The target is the probable chemoreceptor glutamine deamidase CheD from Rhodobacterales.

Target sequence: MTHLRSRSGNVTHVMQGQLYISQTPGESLTCILGSCVAACVHDPALRIGGMNHFLLPGRDPHDTGSVRYGARSMEALIDALLHKGADRQRLNVWLFGGANVLGTQTGIGAANSAFAVDFTRAQGLTLRGSDLGGTRGRRVHFTPATGDPRVDYMQSDGIDDPIAGPLGAPGVELF

Starting minibinder sequence: MSLKDYLKAFKKVIDLAKEGKISIDEAFKRFKEIYIEGIFEFEDNYDGQLLIYDSYQEVVQYFQ

Predicted complex (target, then binder):
């Protein structure tokens, strides 16, 4: 029995600082998000898409290659799709993550959320939907060929009095 | 320990360091201990391990 490899068949887990694209029907991408953000991007005409997973907003002023930063991660994902023939004007974007699962004032989740939205708009990309903020970890599943994102919330049990936000609304909680 | 307990343990160390009750070096030591213990506790729950990993990265980046 394939115990912990249940994600290894047609499913790829996108870790922090990674990105993947796929045009293969039936392949899916998944990630687990706390304060990190994932973008799911799809060109419906080519039936190609991808997912990234970044930890920090903006750019590393001292590191030109780090996809842990959102700007480089988003650029790399989009550039990979364009190199496969995708059209920037057709791209659909979904954004997920940016939660405060620790119940602290680190601000990293909120900063990632704001950055991701601002970057998508500044790049002229179509933001089709988002589920950002709140206090719960997320599991995201995305089928790159069809452009179908899905989010499930992880039950952390560590959120003593969370207010469940509506899908797609950022949240702030006091602990 | 539950996933909630590990997240609370990270929070407690953050709070102590912010209040000046422990040094930043001591905070990093404790973050690492919590992380390692959580990875072993959740050896059968990959999603749990990944959330603990994500949380560890968040606290480390906050204090840099």
């Amino acid at each position: 029995m394939t115990h912990l490899r249940s994600r290894s068949g047609n499913v790829t887990h996108v870790m922090q600082g990674q990105l993947y694209i796929s045009q293969t029907p039936g392949e899916s991408l998944t990630c687990i998000l706390g304060s990190c953000v994932a973008a799911c991007v799809h060109d419906p005409a080519l039936r190609i898409g991808g997912m990234n997973h970044f930890l920090l907003p903006g750019r590393d002023p001292h590191d030109t290659g780090s996809v842990r930063y959102g700007a480089r991660s988003m650029e790399a994902l989009i550039d990979a799709l364009l190199h496969k023939g995708a059209d920037r004007q057709r791209l659909n974007v979904w954004l997920f993550g940016g939660a405060n699962v620790l119940g602290t004032q680190t601000g990293i989740g909120a900063a990632n959320s704001a950055f991701a939205v601002d970057f998508t708009r500044a790049q002229g990309l179509t933001l089709r939907g988002s589920d950002l903020g709140g206090t719960r970890g997320r599991r995201v599943h995305f089928t790159p060929a069809t452009g179908d994102p899905r989010v499930d919330y992880m039950q952390s049990d560590g959120i003593d009095d969370p207010i469940a936000g509506p899908l797609g609304a950022p949240g702030v909680e006091l602990f | 320990m539950s996933l909630k307990d590990y997240l609370k343990a990270f929070k407690k160390v953050i709070d102590l360091a912010k209040e000046g009750k422990i040094s930043i070096d001591e905070a990093f030591k404790r973050f690492k201990e919590i992380y390692i213990e959580g990875i072993f506790e959740f050896e059968d729950n990959y999603d749990g391990q990944l959330l603990i990993y994500d949380s560890y990265q968040e606290v480390v980046q906050y204090f840099q």

All structures here are predicted, and every statement about binding is computed from their interfaces rather than measured.

## Mutant 1: D47L

D47L, in helix 3 of the binder, is predicted to impair binding severely. In the starting design, our first baseline, D47 lies against target I32 and forms a salt bridge with target R139. Leucine is similar in size but uncharged, and the mutant has no reliably predicted position on the target. Losing the charge pair is the likely cause.

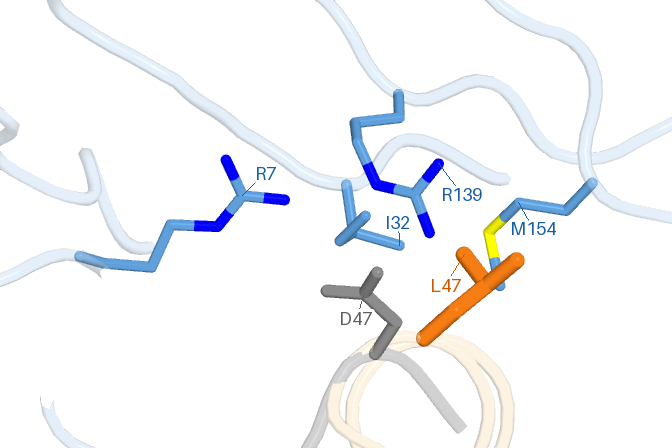
D47L near target I32 and R139, with the old side chain in gray, the new one in orange and target residues in blue. Throughout, dashed lines are the polar contacts of just the one model drawn; the text follows the consensus of the predictions, so the two can differ.

## Mutant 2: L3F

L3F, in helix 1, gives a poorer predicted binder. Binder L3 only grazes target Q155 and S156, yet with phenylalanine the placement of the binder becomes uncertain. The rigid ring may fit less well here, but such light contacts explain little.

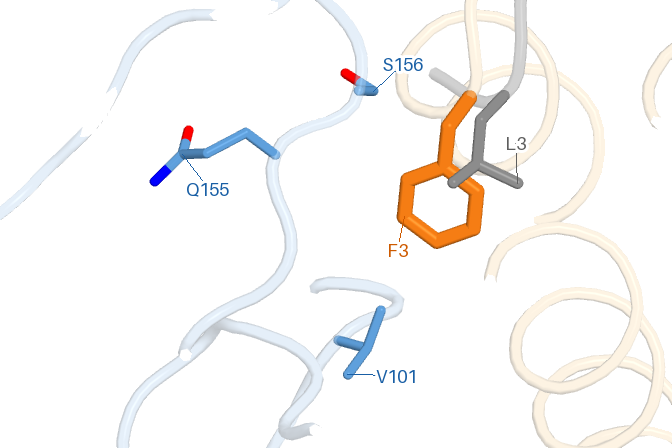
L3F beside target V101, Q155 and S156.

## Mutant 3: Q57P

The helix 3 mutation Q57P is computed to be highly unfavorable. Binder Q57 rests on target Q16 and L55 and hydrogen-bonds to target R68, whereas the mutant yields no dependable complex. Proline lacks the backbone NH needed for helical hydrogen bonding, so it probably distorts the helix that carries most of the interface.

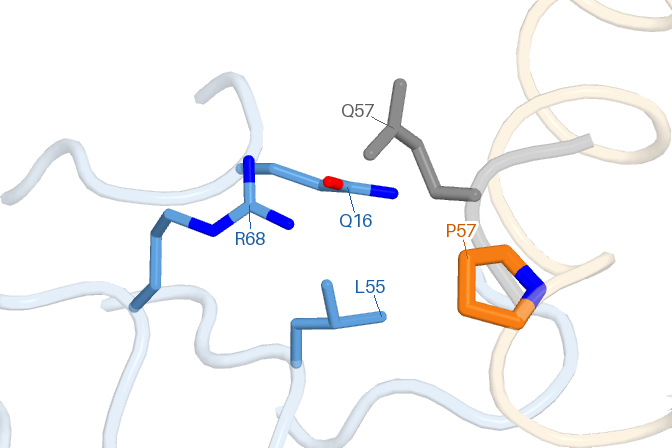
Q57P with target Q16, L55 and R68.

## Mutant 4: G48N

G48N, also in helix 3, is predicted to improve binding and joins the baseline. Glycine and asparagine both make only glancing contact with target M154, while elsewhere binder L7 gains a contact with target V101. Replacing a flexible glycine may steady the helix, though the local contacts offer no clear explanation.

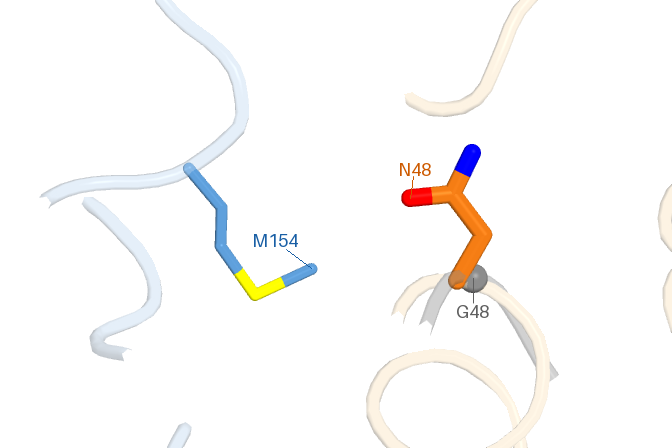
G48N next to target M154.

## Mutant 5: D54T

D54T is predicted to destabilize the complex greatly. From the middle of helix 3, binder D54 hydrogen-bonds to target Q16 and to the backbone of target G34 and S35. With threonine, no clear binding mode emerges. A carboxylate can accept hydrogen bonds from several backbone NH groups at once, an arrangement that a neutral hydroxyl is unlikely to reproduce.

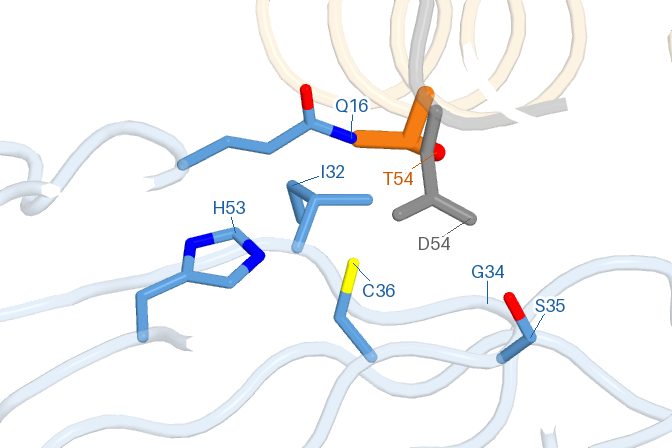
D54T among target Q16, G34, S35 and C36.

## Mutant 6: I14V

With I14V in helix 1, the design is a better predicted binder, and it becomes the baseline. Valine is one carbon smaller but still meets target T104. Elsewhere, binder Y46 gains contacts with target L4 and R5, binder K4 loses a salt bridge to target D157, and binder E58 leaves target L102. The benefit may come from a small adjustment across the interface, since position 14 keeps the same partner.

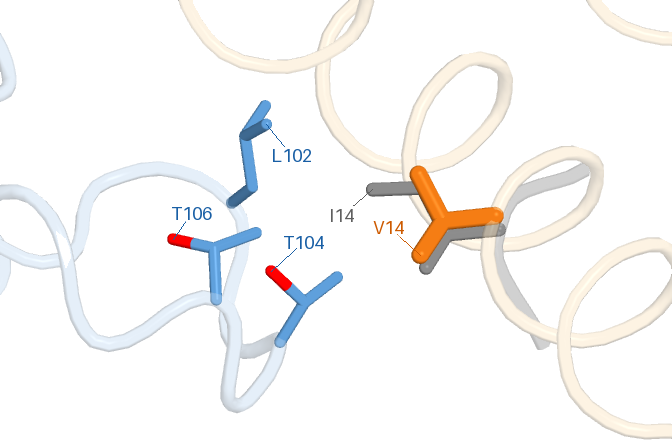
I14V with target L102, T104 and T106.

## Mutant 7: Y46N

Y46N, near the start of helix 3, leaves predicted binding essentially unchanged, so the baseline keeps tyrosine. Binder Y46 touches target L4, R5 and H13, while asparagine reaches only L4. The ring's additional contacts apparently contribute little: a residue can touch the target without being important to the complex.

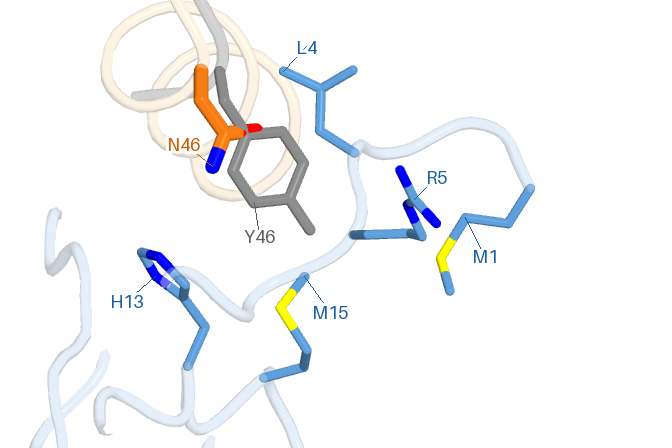
Y46N near target L4, R5 and H13.

## Mutant 8: I36K and Q57S

Together, I36K in helix 2 and Q57S in helix 3 are predicted to stabilize the complex, and both enter the baseline. Binder position 36 has no consistent contact with the target before or after. At position 57, serine stays against target L55, gives up the hydrogen bond to target R68 and makes one to target Q16. Binder D54 meanwhile trades its bond to Q16 for one to the backbone of target C36.

The smaller serine may let D54 settle against the target backbone, and lysine may suit a position away from the interface. Neither mutation is tested alone, so the credit cannot be divided.

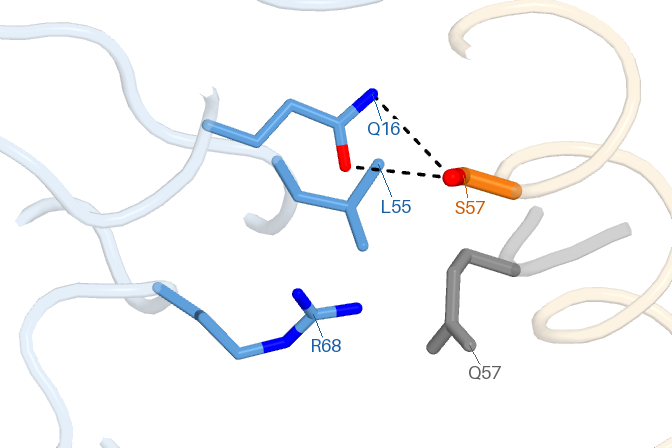
Q57S beside target Q16, L55 and R68.

## Mutant 9: L3M and L51M

Combining L3M in helix 1 with L51M in helix 3 gives a much poorer predicted binder. Binder M51 keeps leucine's contacts with target I32, G137 and M154. Binder M3 reaches target M154, D157 and G158, where leucine only brushes Q155, and binder N45, D47 and N48 add contacts around target G158 and I159.

However, binder D54 loses its bond to target C36, binder S57 leaves target L55, and binder E58 no longer packs against target T106. Gains at the edge seem not to repay losses at the center, although neither mutation can be blamed individually.

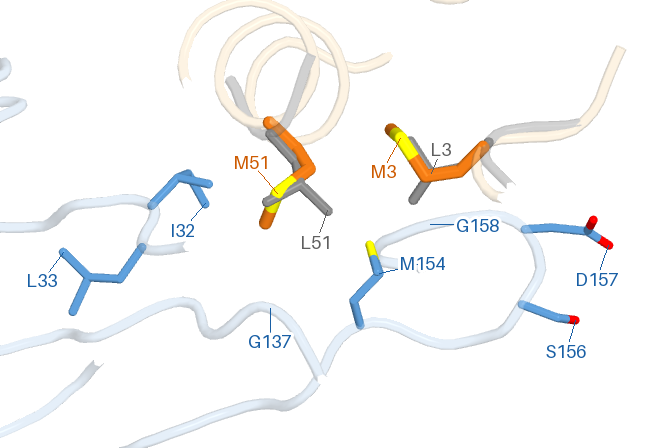
L3M and L51M with target I32, G137, M154, D157 and G158.

## Mutant 10: V59M

V59M, in helix 3, is computed to be unfavorable. Valine scarcely reaches target L102, whereas methionine lies against it. Binder L50 also gains contact with target L4, and binder D54 and E58 form hydrogen bonds to target Q16 and S35, respectively. Yet the same contacts with target C36, L55 and T106 disappear as in mutant 9, suggesting that the longer side chain nudges helix 3 out of its preferred seat.

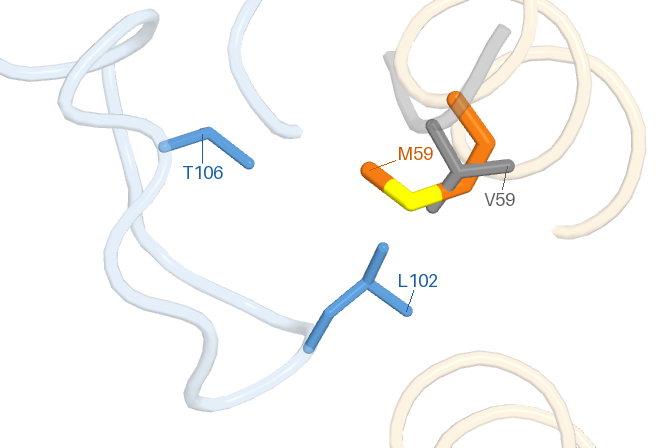
V59M near target L102 and T106.

## Mutant 11: E58L

E58L, in helix 3, is predicted to impair binding sharply. Binder E58 fits against target S35, T106 and I108 and hydrogen-bonds to T106. Leucine retains only S35 and I108, and the binder shifts, separating its D54 from target G34 and C36 and its S57 from target L55. Glutamate's polar tip probably helps locate the helix in a way that a hydrocarbon cannot.

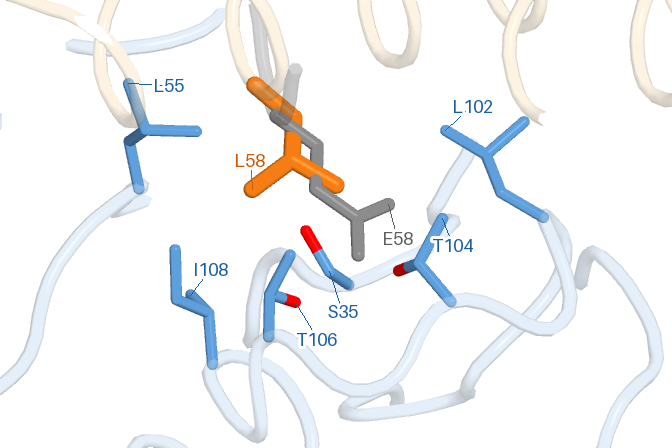
E58L among target S35, L55, T106 and I108.

## Mutant 12: I39Y

The helix 2 mutation I39Y is predicted to destabilize the complex strongly. Neither side chain makes lasting contact with the target, so direct contacts do not explain the result. The binder does change position, perhaps because the bulky ring alters how its own helices fit together.

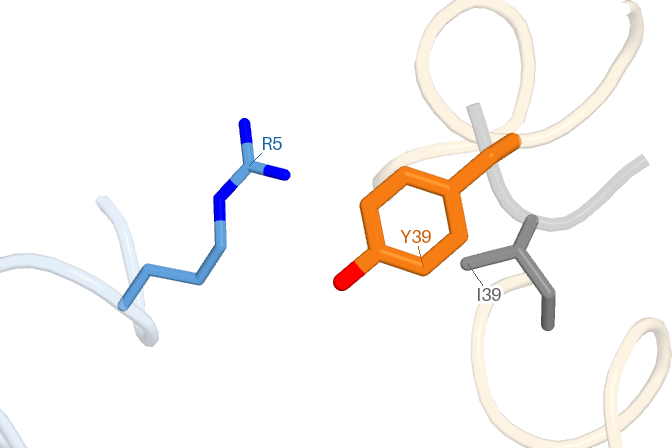
I39Y shown with target R5.

## Mutant 13: Q61L

Q61L, late in helix 3, makes a far poorer predicted binder. Binder Q61 lies against target L55 and L56, so leucine might seem a natural partner, yet the mutant cannot be placed with any certainty. The polar amide or glutamine's longer reach may matter, but the contacts do not reveal why.

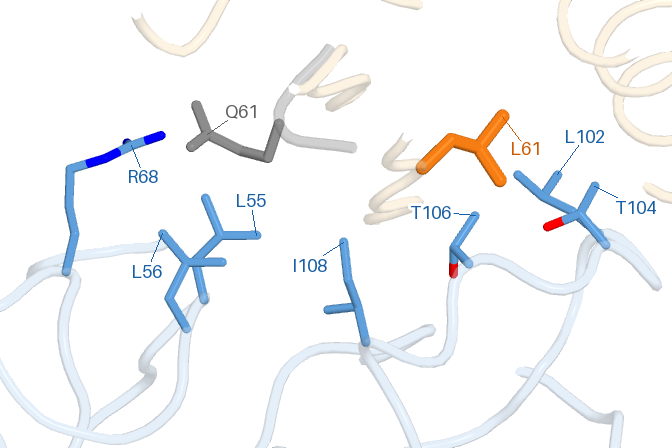
Q61L beside target L55, L56 and R68.

## Mutant 14: S55Y

S55Y, in the middle of helix 3, is computed to be very unfavorable. Binder S55 sits against target L102, while tyrosine meets target V101 instead. Although binder E58 gains a hydrogen bond to target S35, binder F10 and K11 lose target L102 and G103, and binder D54 loses its bond to target C36. The large ring plausibly wedges this stretch of the target away from helix 1.

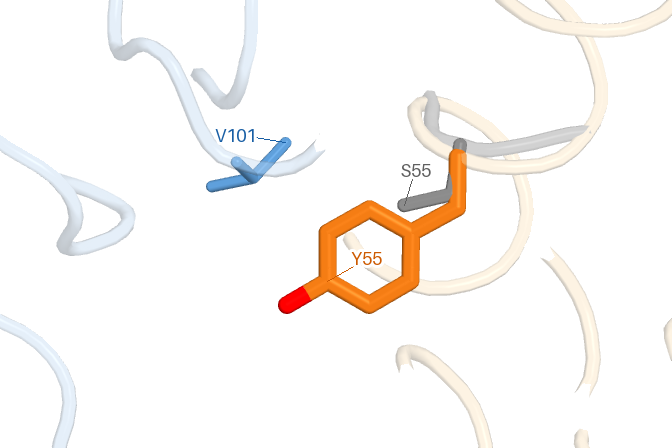
S55Y next to target V101.

## Mutant 15: D54S

D54S is predicted to impair binding greatly. In the current baseline, this helix 3 aspartate hydrogen-bonds to the backbone of target G34, S35 and C36; serine gives no trustworthy arrangement of the complex. Since unbranched serine fails as branched threonine does, the missing carboxylate is a better explanation than threonine's shape.

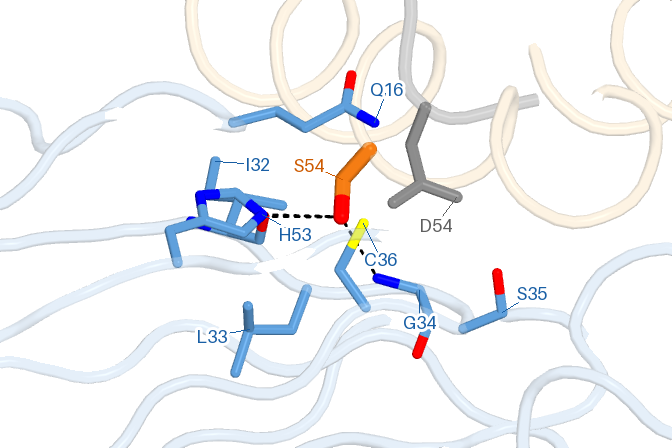
D54S with target G34, S35 and C36.

## Mutant 16: F10L

F10L, in helix 1, is predicted to destabilize the complex. Both side chains contact target L102, so no lost partner accounts for the difference. Phenylalanine's broader surface may cover L102 more fully or better support the binder's core.

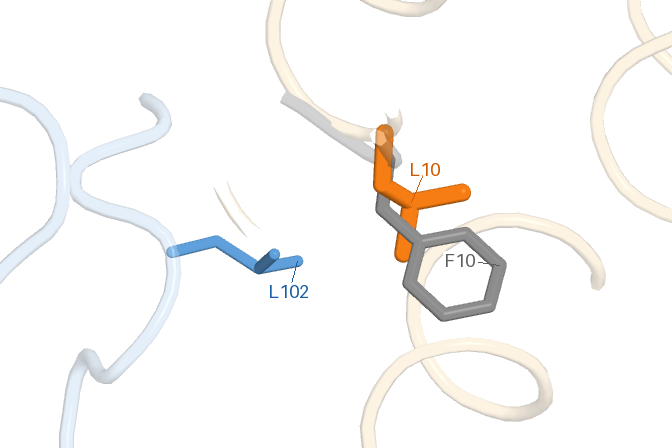
F10L beside target L102.

## Mutant 17: E58Y

Introducing E58Y into helix 3 is computed to be strongly unfavorable. Glutamate nestles among target S35, T106 and I108, bonding to T106, whereas the tyrosine mutant finds no well-defined position. Taken with E58L, this suggests that the site suits a slender, flexible side chain ending in a carboxylate, and that a hydroxyl on a rigid ring is no substitute.

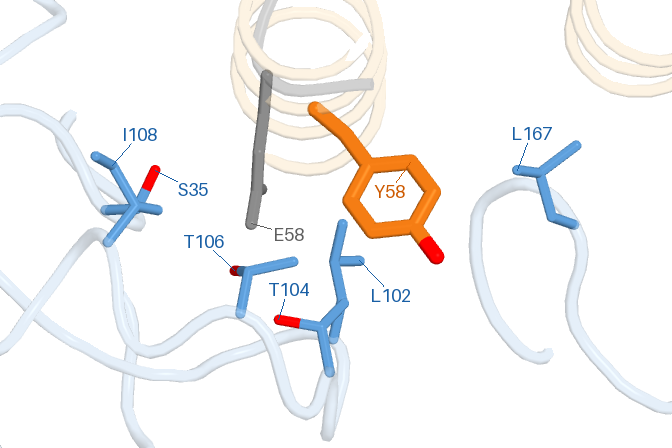
E58Y near target S35, T106 and I108.

## Mutant 18: L3S

The helix 1 mutant L3S is a much poorer predicted binder. Binder L3 makes only marginal contact with target Q155, but serine leaves the binding mode unresolved. All the mutants altered here fare worse, so leucine's size and shape may help organize the binder itself; its target contacts do not account for the effect.

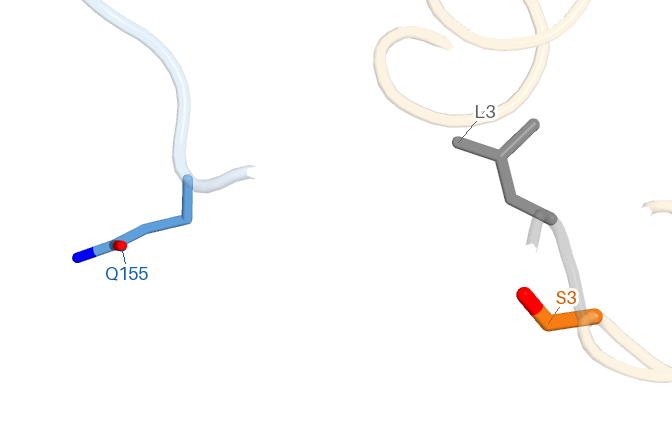
L3S next to target Q155.

## What the predictions favor

The best design is mutant 8, which carries I14V, I36K, G48N and Q57S and is a far better predicted binder than the starting design.

Final sequence: MSLKDYLKAFKKVVDLAKEGKISIDEAFKRFKEIYKEGIFEFEDNYDNQLLIYDSYSEVVQYFQ

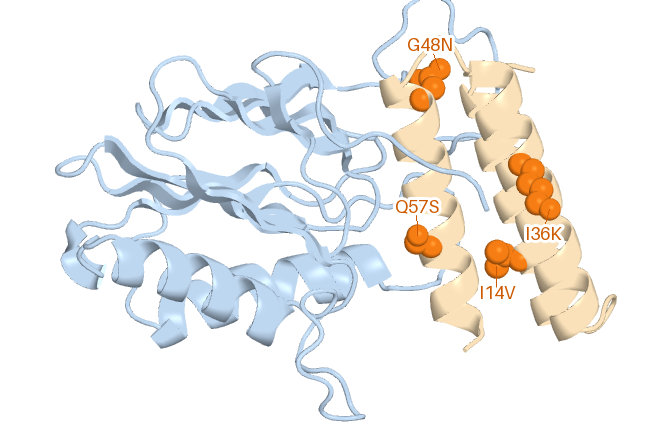
The final complex, with the target in pale blue, the binder in pale orange and the side chains that differ from the start as orange spheres.

Against CheD, the predictions favor an unbroken helix 3 presenting three acidic side chains. Binder D47 pairs with target R139, binder D54 engages the backbone of target G34 through C36, and binder E58 bonds to target T106. Around them, binder L50 and L51 cover a nonpolar patch that includes target M15, I32 and M154. Small serine is preferred over tyrosine at binder position 55, and glutamine over leucine at 61. Serine at 57, facing target Q16, is favored in combination with lysine at 36, and asparagine is preferred to glycine at 48.

Helix 1 supplies the other side of the interface, where binder L7, F10, K11 and V14 meet target V101 through T104. Here the predictions prefer phenylalanine at position 10 and valine at 14.

They disfavor replacing any of the three carboxylates, putting proline in helix 3, or adding bulk at binder positions 55 and 59. They also favor keeping binder L3 and I39, despite little or no contact with the target. Extra contacts at the rim are not expected to help if they cost the central contacts of helix 3.